# Designing a minibinder against a Domibacillus DUF3139 protein

The target was a DUF3139 domain-containing protein from Domibacillus, or possibly one domain of it.

Target sequence: MKRFKITIFLLIFTIGSTLYWYIEYPAHEKLAEARINEYMKLQGIDKSKVWKKRSSRDSKQGRWEISYKFKDEKKIRYQYMYDKSQDRVLLFVFDDPRMNGGRTISRGMNHPPLAEGWTEFDQTGKIVTP

Starting binder sequence: MSREEKFELVYQAVLKMPLDTQEGFKKSYDIMYDIAKESGVDSKELDELKDESYEQYIKDGGDEKKWKDKEIVLDLVAKNLAQ

A model of the two together, with the target as the first chain:
Amino acid sequence: MKRFKITIFLLIFTIGSTLYWYIEYPAHEKLAEARINEYMKLQGIDKSKVWKKRSSRDSKQGRWEISYKFKDEKKIRYQYMYDKSQDRVLLFVFDDPRMNGGRTISRGMNHPPLAEGWTEFDQTGKIVTP
Amino acid sequence: MSREEKFELVYQAVLKMPLDTQEGFKKSYDIMYDIAKESGVDSKELDELKDESYEQYIKDGGDEKKWKDKEIVLDLVAKNLAQ
């Protein structure tokens, strides 16, 4: 009787865990990319200018990060971060760390951030204007 | 610099992060990055100090929801220190 309940629990847990990873994890990635792409569209970025792209997930918190460099700004790195819990994007812009010591920059880039901090999105995927 | 001194510098910087405004994220990143570089704190050690800072923050009655924003800054600094 305890073995039957343990078996059912393990089956339910295994099915639940599998569904979570199969559905939620790729959906989180796609949502992050959609939000960051919308942010970049509003910046006026032509995706054909992308030189390098690096997409990664912060394994500890599950946040998505996408880093871009553009052909006309090869030393400038655009670091986009997506926070699913509040449906918002943050952009930090970095100059060459050898020249700027790894600090962010607030000017001298072709595609400035839409805001100084987080940009929030509504349920339709449009930014919430401050 | 001793590990205790590193923790105090990092923790005080975490407490002073002005993340209640959007402008504060850039400033918080730059200050924390500078502290790590000047103190000889590498990416791995900053992650350790982050975890210790979280425990102390909660012990001191800090708001866990506000910690998430502070952690984003610390994680980005740690990532860029590893480059």

All structures here were modeled, and every effect on binding is a prediction drawn from them, not a measurement.

## Binder helix 2

The starting binder served as the template, the best design so far, and the first mutant made D30->R and Y33->R in its helix 2. The template could not be placed reliably on the target, so neither old residue had known partners. Predicted binding was reduced. The mutant could not be placed either, leaving no contacts to explain why.

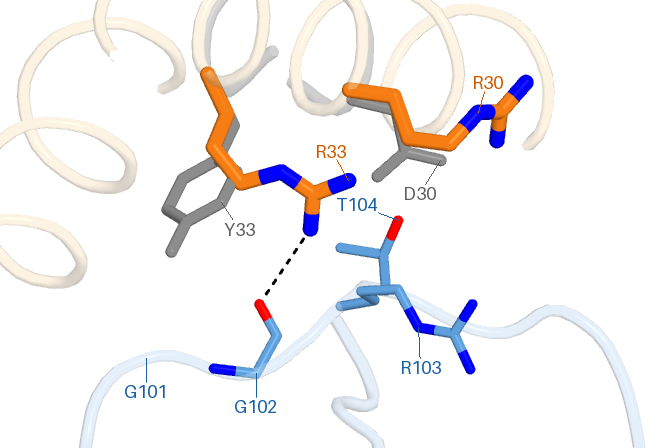
D30->R and Y33->R near target G101, G102, R103 and T104, with old side chains in gray, new ones in orange and target residues in blue. In every panel, a dashed line is a polar contact in that particular model; the discussion ignores those that don't recur across predictions.

Y29->M replaced a helix 2 aromatic ring, also without known partners, with a flexible chain. Predicted affinity fell. The pose stayed uncertain, so a role for the ring was only a guess.

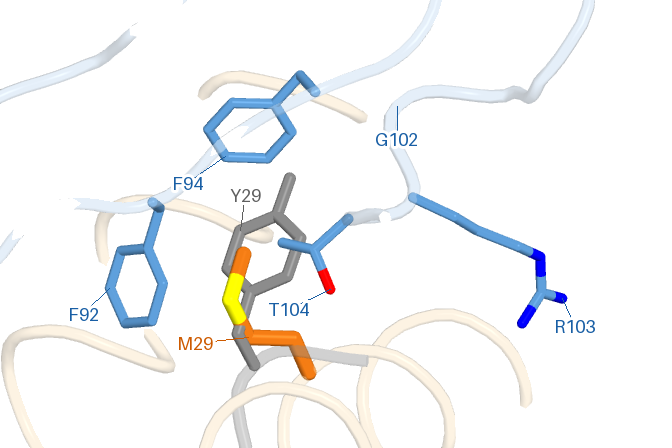
Y29->M with target F92, F94, G102, R103 and T104.

The next mutant paired Y29->L with L76->V in helix 4, shrinking two side chains whose contacts were undefined. By the model, it was less likely to bind. No dependable pose emerged, though both nonaromatic replacements for Y29 had now accompanied a decline.

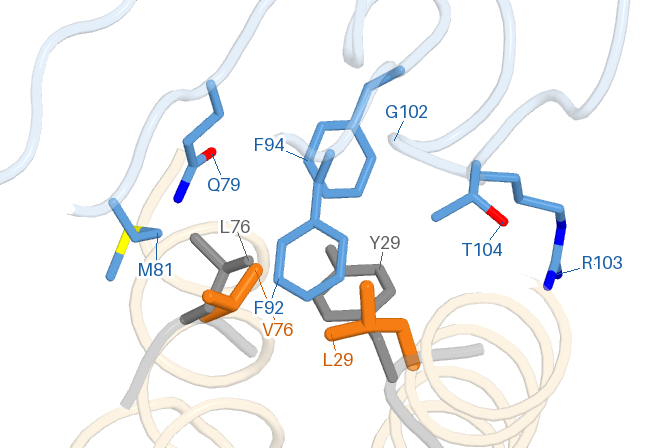
Y29->L and L76->V with target M81, F92, F94, R103 and T104.

D30->H exchanged the still unplaced aspartate for an imidazole ring. Predicted binding was weaker, and the model again offered no trustworthy interface to interpret.

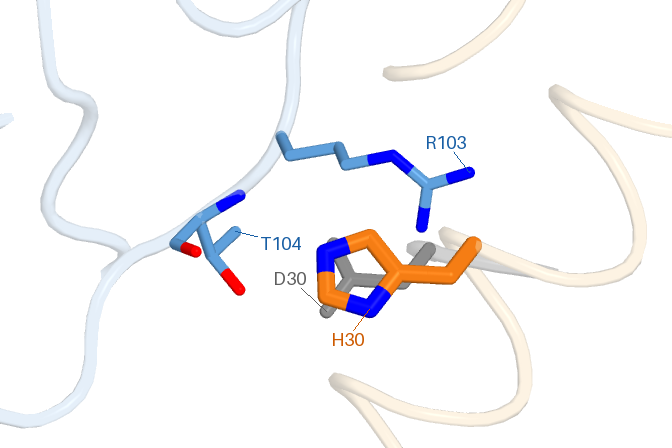
D30->H with target R103 and T104.

D30->Y and D34->V removed two acids a helical turn apart, neither with an assigned partner. Predicted affinity was lower, and the pose remained unresolved. Every larger residue tried at position 30 had fared worse, hinting at a preference for a compact one, although only histidine was tested alone.

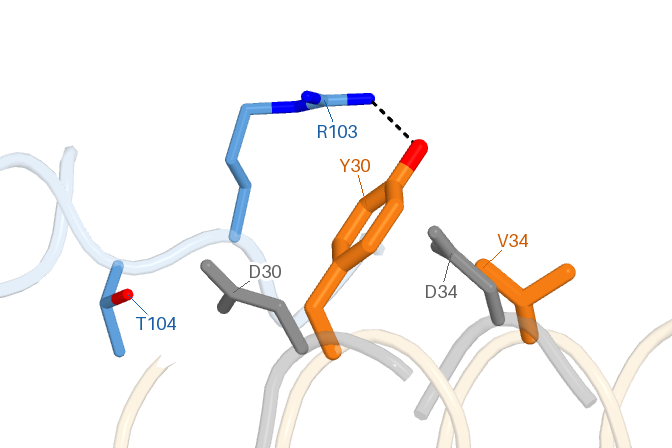
D30->Y and D34->V with target R103 and T104.

K26->M swapped a helix 2 lysine of unknown contacts for an uncharged chain of similar length. Predicted binding was greatly improved, and this mutant became the template. The binder now had a confident pose, with M26 against target T104. Methionine can be buried without the cost of stripping water from a charge, which probably let the helix settle onto the target.

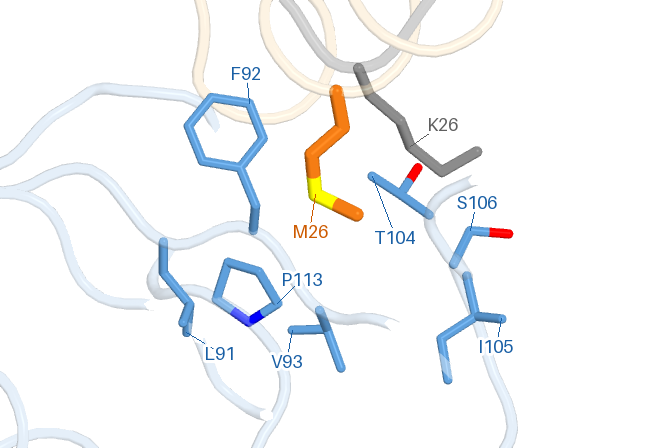
K26->M with target L91, F92, V93, T104, I105, S106 and P113.

## Helix 2 and the loop before it

D20->K and D30->N came together. In the binder's loop, D20 grazed target W118, while D30 lay against target R103 and T104 and hydrogen-bonded to T104, including its backbone. Predicted affinity rose, and both substitutions were carried forward. K20 still only grazed W118, and N30 kept the hydrogen bonds, as a similarly sized amide can. Binder M26 shifted from T104 to target S106 and P113, and binder Y33 met R103. Neither substitution could be credited alone.

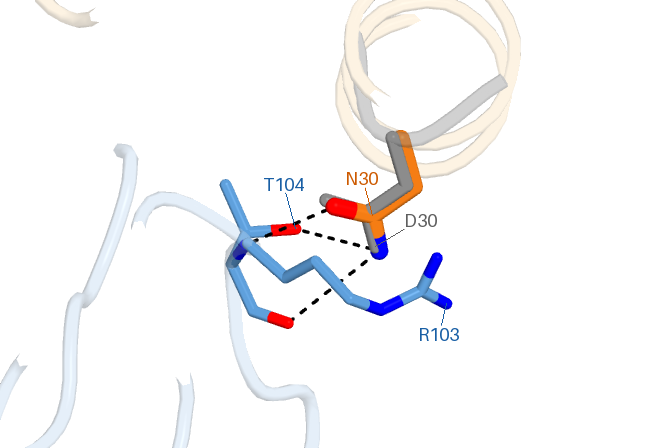
D30->N with target R103 and T104.

T21->I and F25->Y altered a loop residue that brushed target G117 and W118, and a helix 2 ring resting on target L90, F92 and W118. The mutant was far less likely to bind, by the model, and lost its reliable pose. The added hydroxyl may have fitted poorly, or the loop may have needed its threonine.

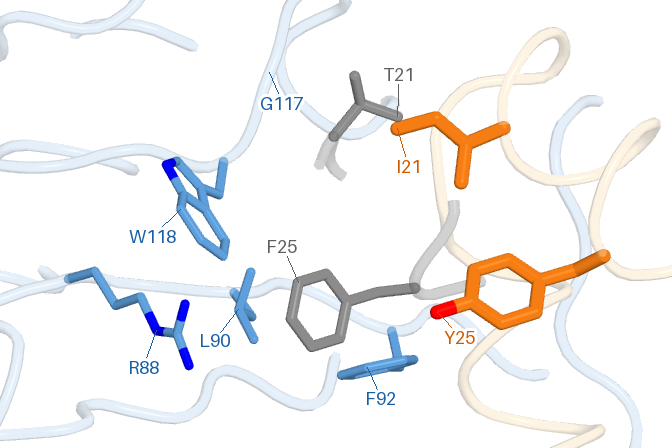
T21->I and F25->Y laid onto the template's pose, with target R88, L90, F92, G117 and W118.

## Binder helices 3 and 4

K68->P changed a helix 4 lysine that only skimmed target Q61 and R63. Predicted affinity fell sharply, and the binder could no longer be placed with confidence. Since proline lacks a backbone amide hydrogen, distortion of the helix was a likelier cause than the loss of such light contacts.

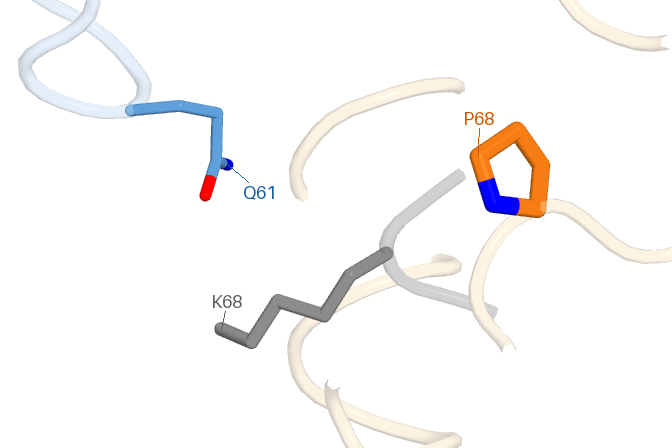
K68->P laid onto the template's pose, with target Q61.

I72->F and N80->D both lay in helix 4, where I72 nestled against target R63, M81 and L90, and N80 lightly met target R77 and F94. Predicted binding was much weaker, with no dependable pose. A rigid ring may have overfilled the isoleucine's space, though the new acid could also have contributed.

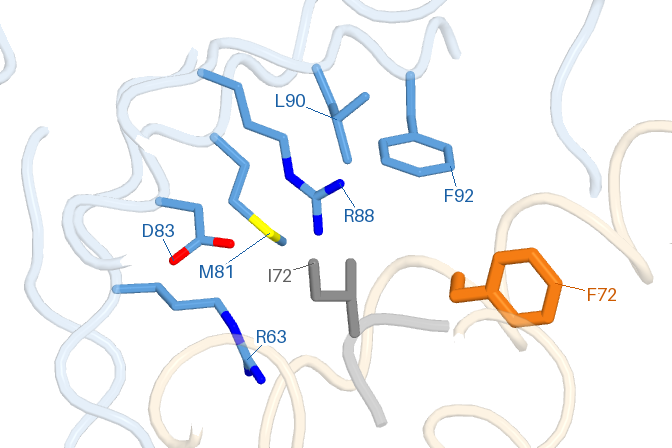
I72->F laid onto the template's pose, with target R63, M81, D83, R88, L90 and F92.

D47->E and D69->E lengthened two acids. D47, in helix 3, formed a salt bridge with target K60, while D69, in helix 4, formed one with target R88 and hydrogen-bonded to target Q86. Predicted binding was essentially unchanged, and the template stayed. E47 had no steady partner and E69 kept only R88. The lost links may have been dispensable, or offset by new packing of binder F25 on R88 and binder L76 on target M81.

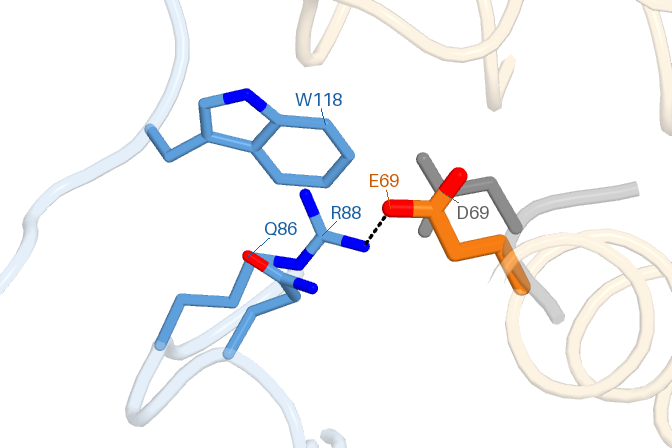
D69->E with target Q86, R88 and W118.

## Across the target's strands and loops

D34->E lengthened the helix 2 acid that paired with target R103. Predicted binding was reduced. The salt bridge survived, but binder M26 lost target P113. The longer chain may have nudged the helix, although the contacts gave little firm explanation.

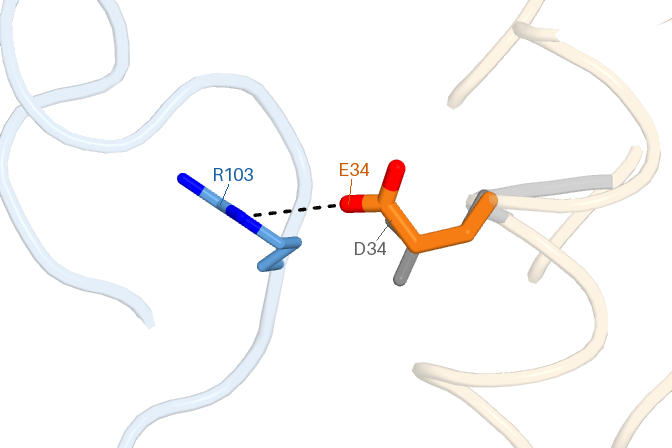
D34->E with target R103.

Y29->W was combined with K79->N. Y29 lay against target F92, F94, R103 and T104 and hydrogen-bonded to the backbone of target G102, while K79, in helix 4, made a salt bridge with target E65. Predicted affinity stayed about level, so neither was adopted. W29 still covered F92, F94 and T104 but lacked the hydrogen bond, and N79 scarcely reached E65. Aromatic packing may be what matters most at position 29, though new hydrogen bonds from binder Q22 and M26 could have masked losses.

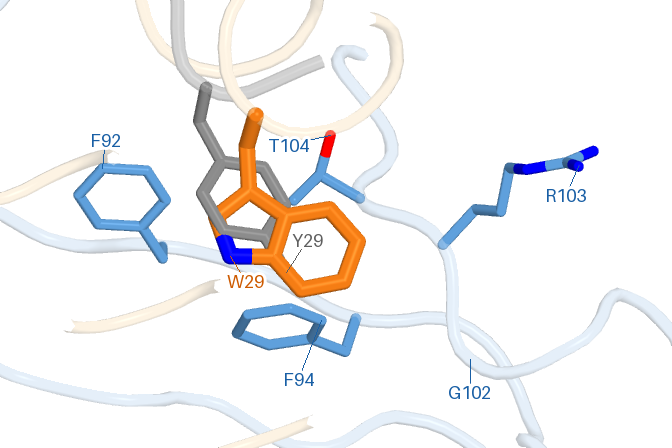
Y29->W with target F92, F94, G102, R103 and T104.

N30->D restored the original aspartate, alongside E71->Y in helix 4. N30 touched target R103 and hydrogen-bonded to target T104; E71 hydrogen-bonded to target Q61 and formed a salt bridge with target R63. Predicted affinity was far lower. D30 kept the asparagine's contacts, whereas Y71 merely leaned on target K60 and Q61, and binder Y29 lost its bond to target G102. That cast suspicion on the loss of E71's polar links, without isolating it.

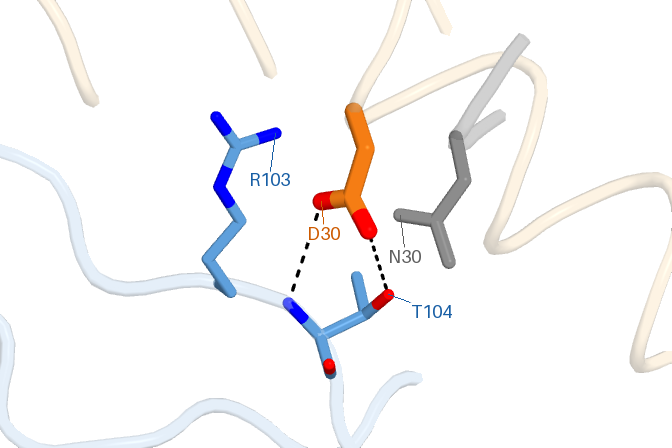
N30->D with target R103 and T104.

Q22->N shortened a helix 2 residue that hydrogen-bonded to the backbone of target L91 and touched target L91, P113 and G117. Predicted binding was stronger, making this the new template. N22 kept those contacts, while binder M26 traded target S106 for V93 and T104, with its backbone hydrogen-bonding to T104. The shorter amide probably let the helix seat more closely.

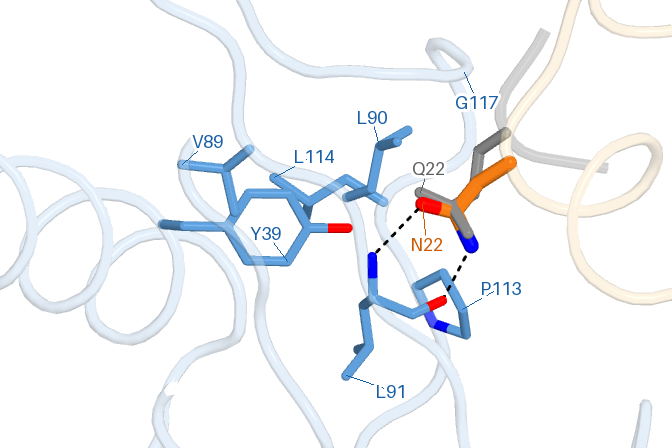
Q22->N with target Y39, V89, L90, L91, P113, L114 and G117.

## Around target Q61 and R88

D69->G and D75->Q removed two helix 4 acids. D69 bonded to target Q86 and R88, and D75 hydrogen-bonded to target Q61 while sitting near the like-charged target D58. Predicted binding was greatly reduced, and the pose became uncertain. Glycine may have loosened the helix and given up useful contacts, or glutamine may have suited position 75 poorly.

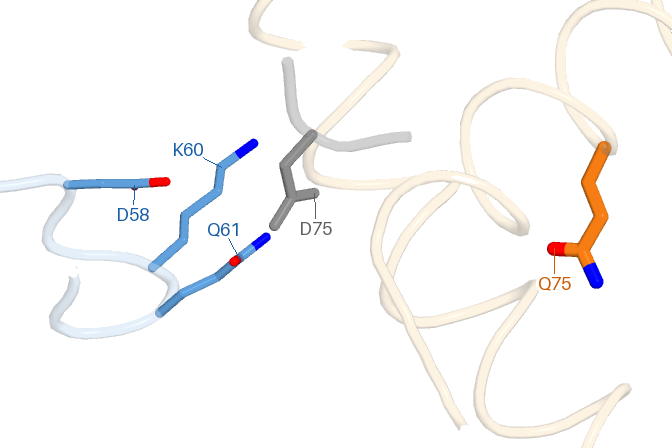
D75->Q laid onto the template's pose, with target D58, K60 and Q61.

K65->L changed a helix 4 residue with no steady target partner, while D75->Y again replaced the acid bonded to target Q61. Predicted affinity dropped steeply. L65 made no lasting contact, Y75 rested on target D58 without the Q61 bond, and binder D47 lost its salt bridge to target K60. Both mutants lacking D75 had fared badly, suggesting that its short polar side chain was worth the nearby repulsion, though each carried another substitution.

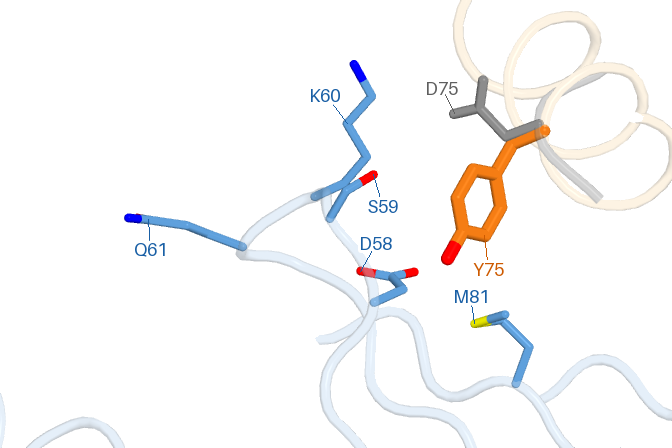
D75->Y with target D58, S59, K60, Q61 and M81.

F25->Q and D69->N put amides in place of the ring lying on target L90 and F92 and the acid bonded to target Q86 and R88. Predicted binding was improved, and both were kept. Q25 touched F92 and hydrogen-bonded to the backbone of target G117, while N69 hydrogen-bonded to R88 and lay against target W118. Binder K20 and N22 gained backbone-to-backbone bonds with target G117 and A115, respectively. A better grip on this target loop probably explained the gain, which belonged to the pair.

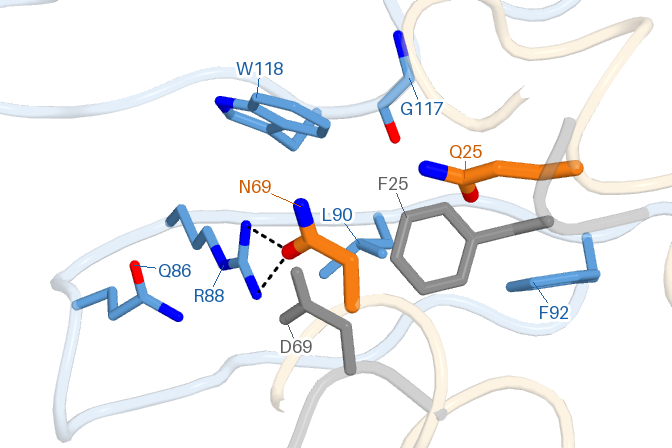
F25->Q and D69->N with target Q86, R88, L90, F92, G117 and W118.

## The whole interface

That mutant was the best overall, with a confident modeled interface and far stronger predicted binding than the start. It carried D20->K, Q22->N, F25->Q, K26->M, D30->N and D69->N.

Final binder sequence: MSREEKFELVYQAVLKMPLKTNEGQMKSYNIMYDIAKESGVDSKELDELKDESYEQYIKDGGDEKKWKNKEIVLDLVAKNLAQ

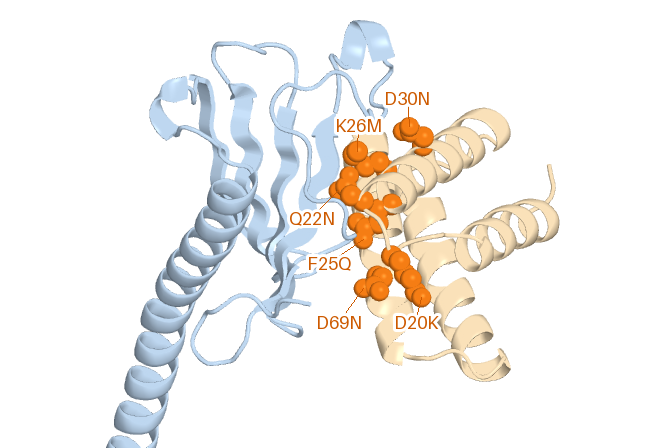
The final complex, with the target in pale blue, the binder in pale orange and side chains that differ from the start as orange spheres.

## What this target wants from a binder

The predictions favor a nonpolar center built from binder helices 2 and 4. Methionine at position 26 had the clearest support, finally touching target F92, V93 and T104 through S106. An aromatic at position 29 covered target F92 and F94, while binder I72 and L76 supplied aliphatic packing over target M81, L90, F92 and F94.

Around that center, the predictions favor amides. Binder N22, Q25 and N30 hydrogen-bonded to the target backbone at L91, G117 and T104, respectively, and binder N69 engaged target R88. Of these, only N22 was tested alone. At the rim, binder D34 paired with target R103, and binder E71 and D75 with target R63. The salt bridges from binder D47 and K79 seemed more dispensable.

The predictions argue against lysine at binder position 26, proline at 68, glutamate at 34, and nonaromatic or bulky residues at 29 and 30, respectively. With less certainty, because the substitutions came in pairs, they also disfavor tyrosine at 25, glycine at 69, glutamine at 75, and aromatic rings at 71, 72 or 75.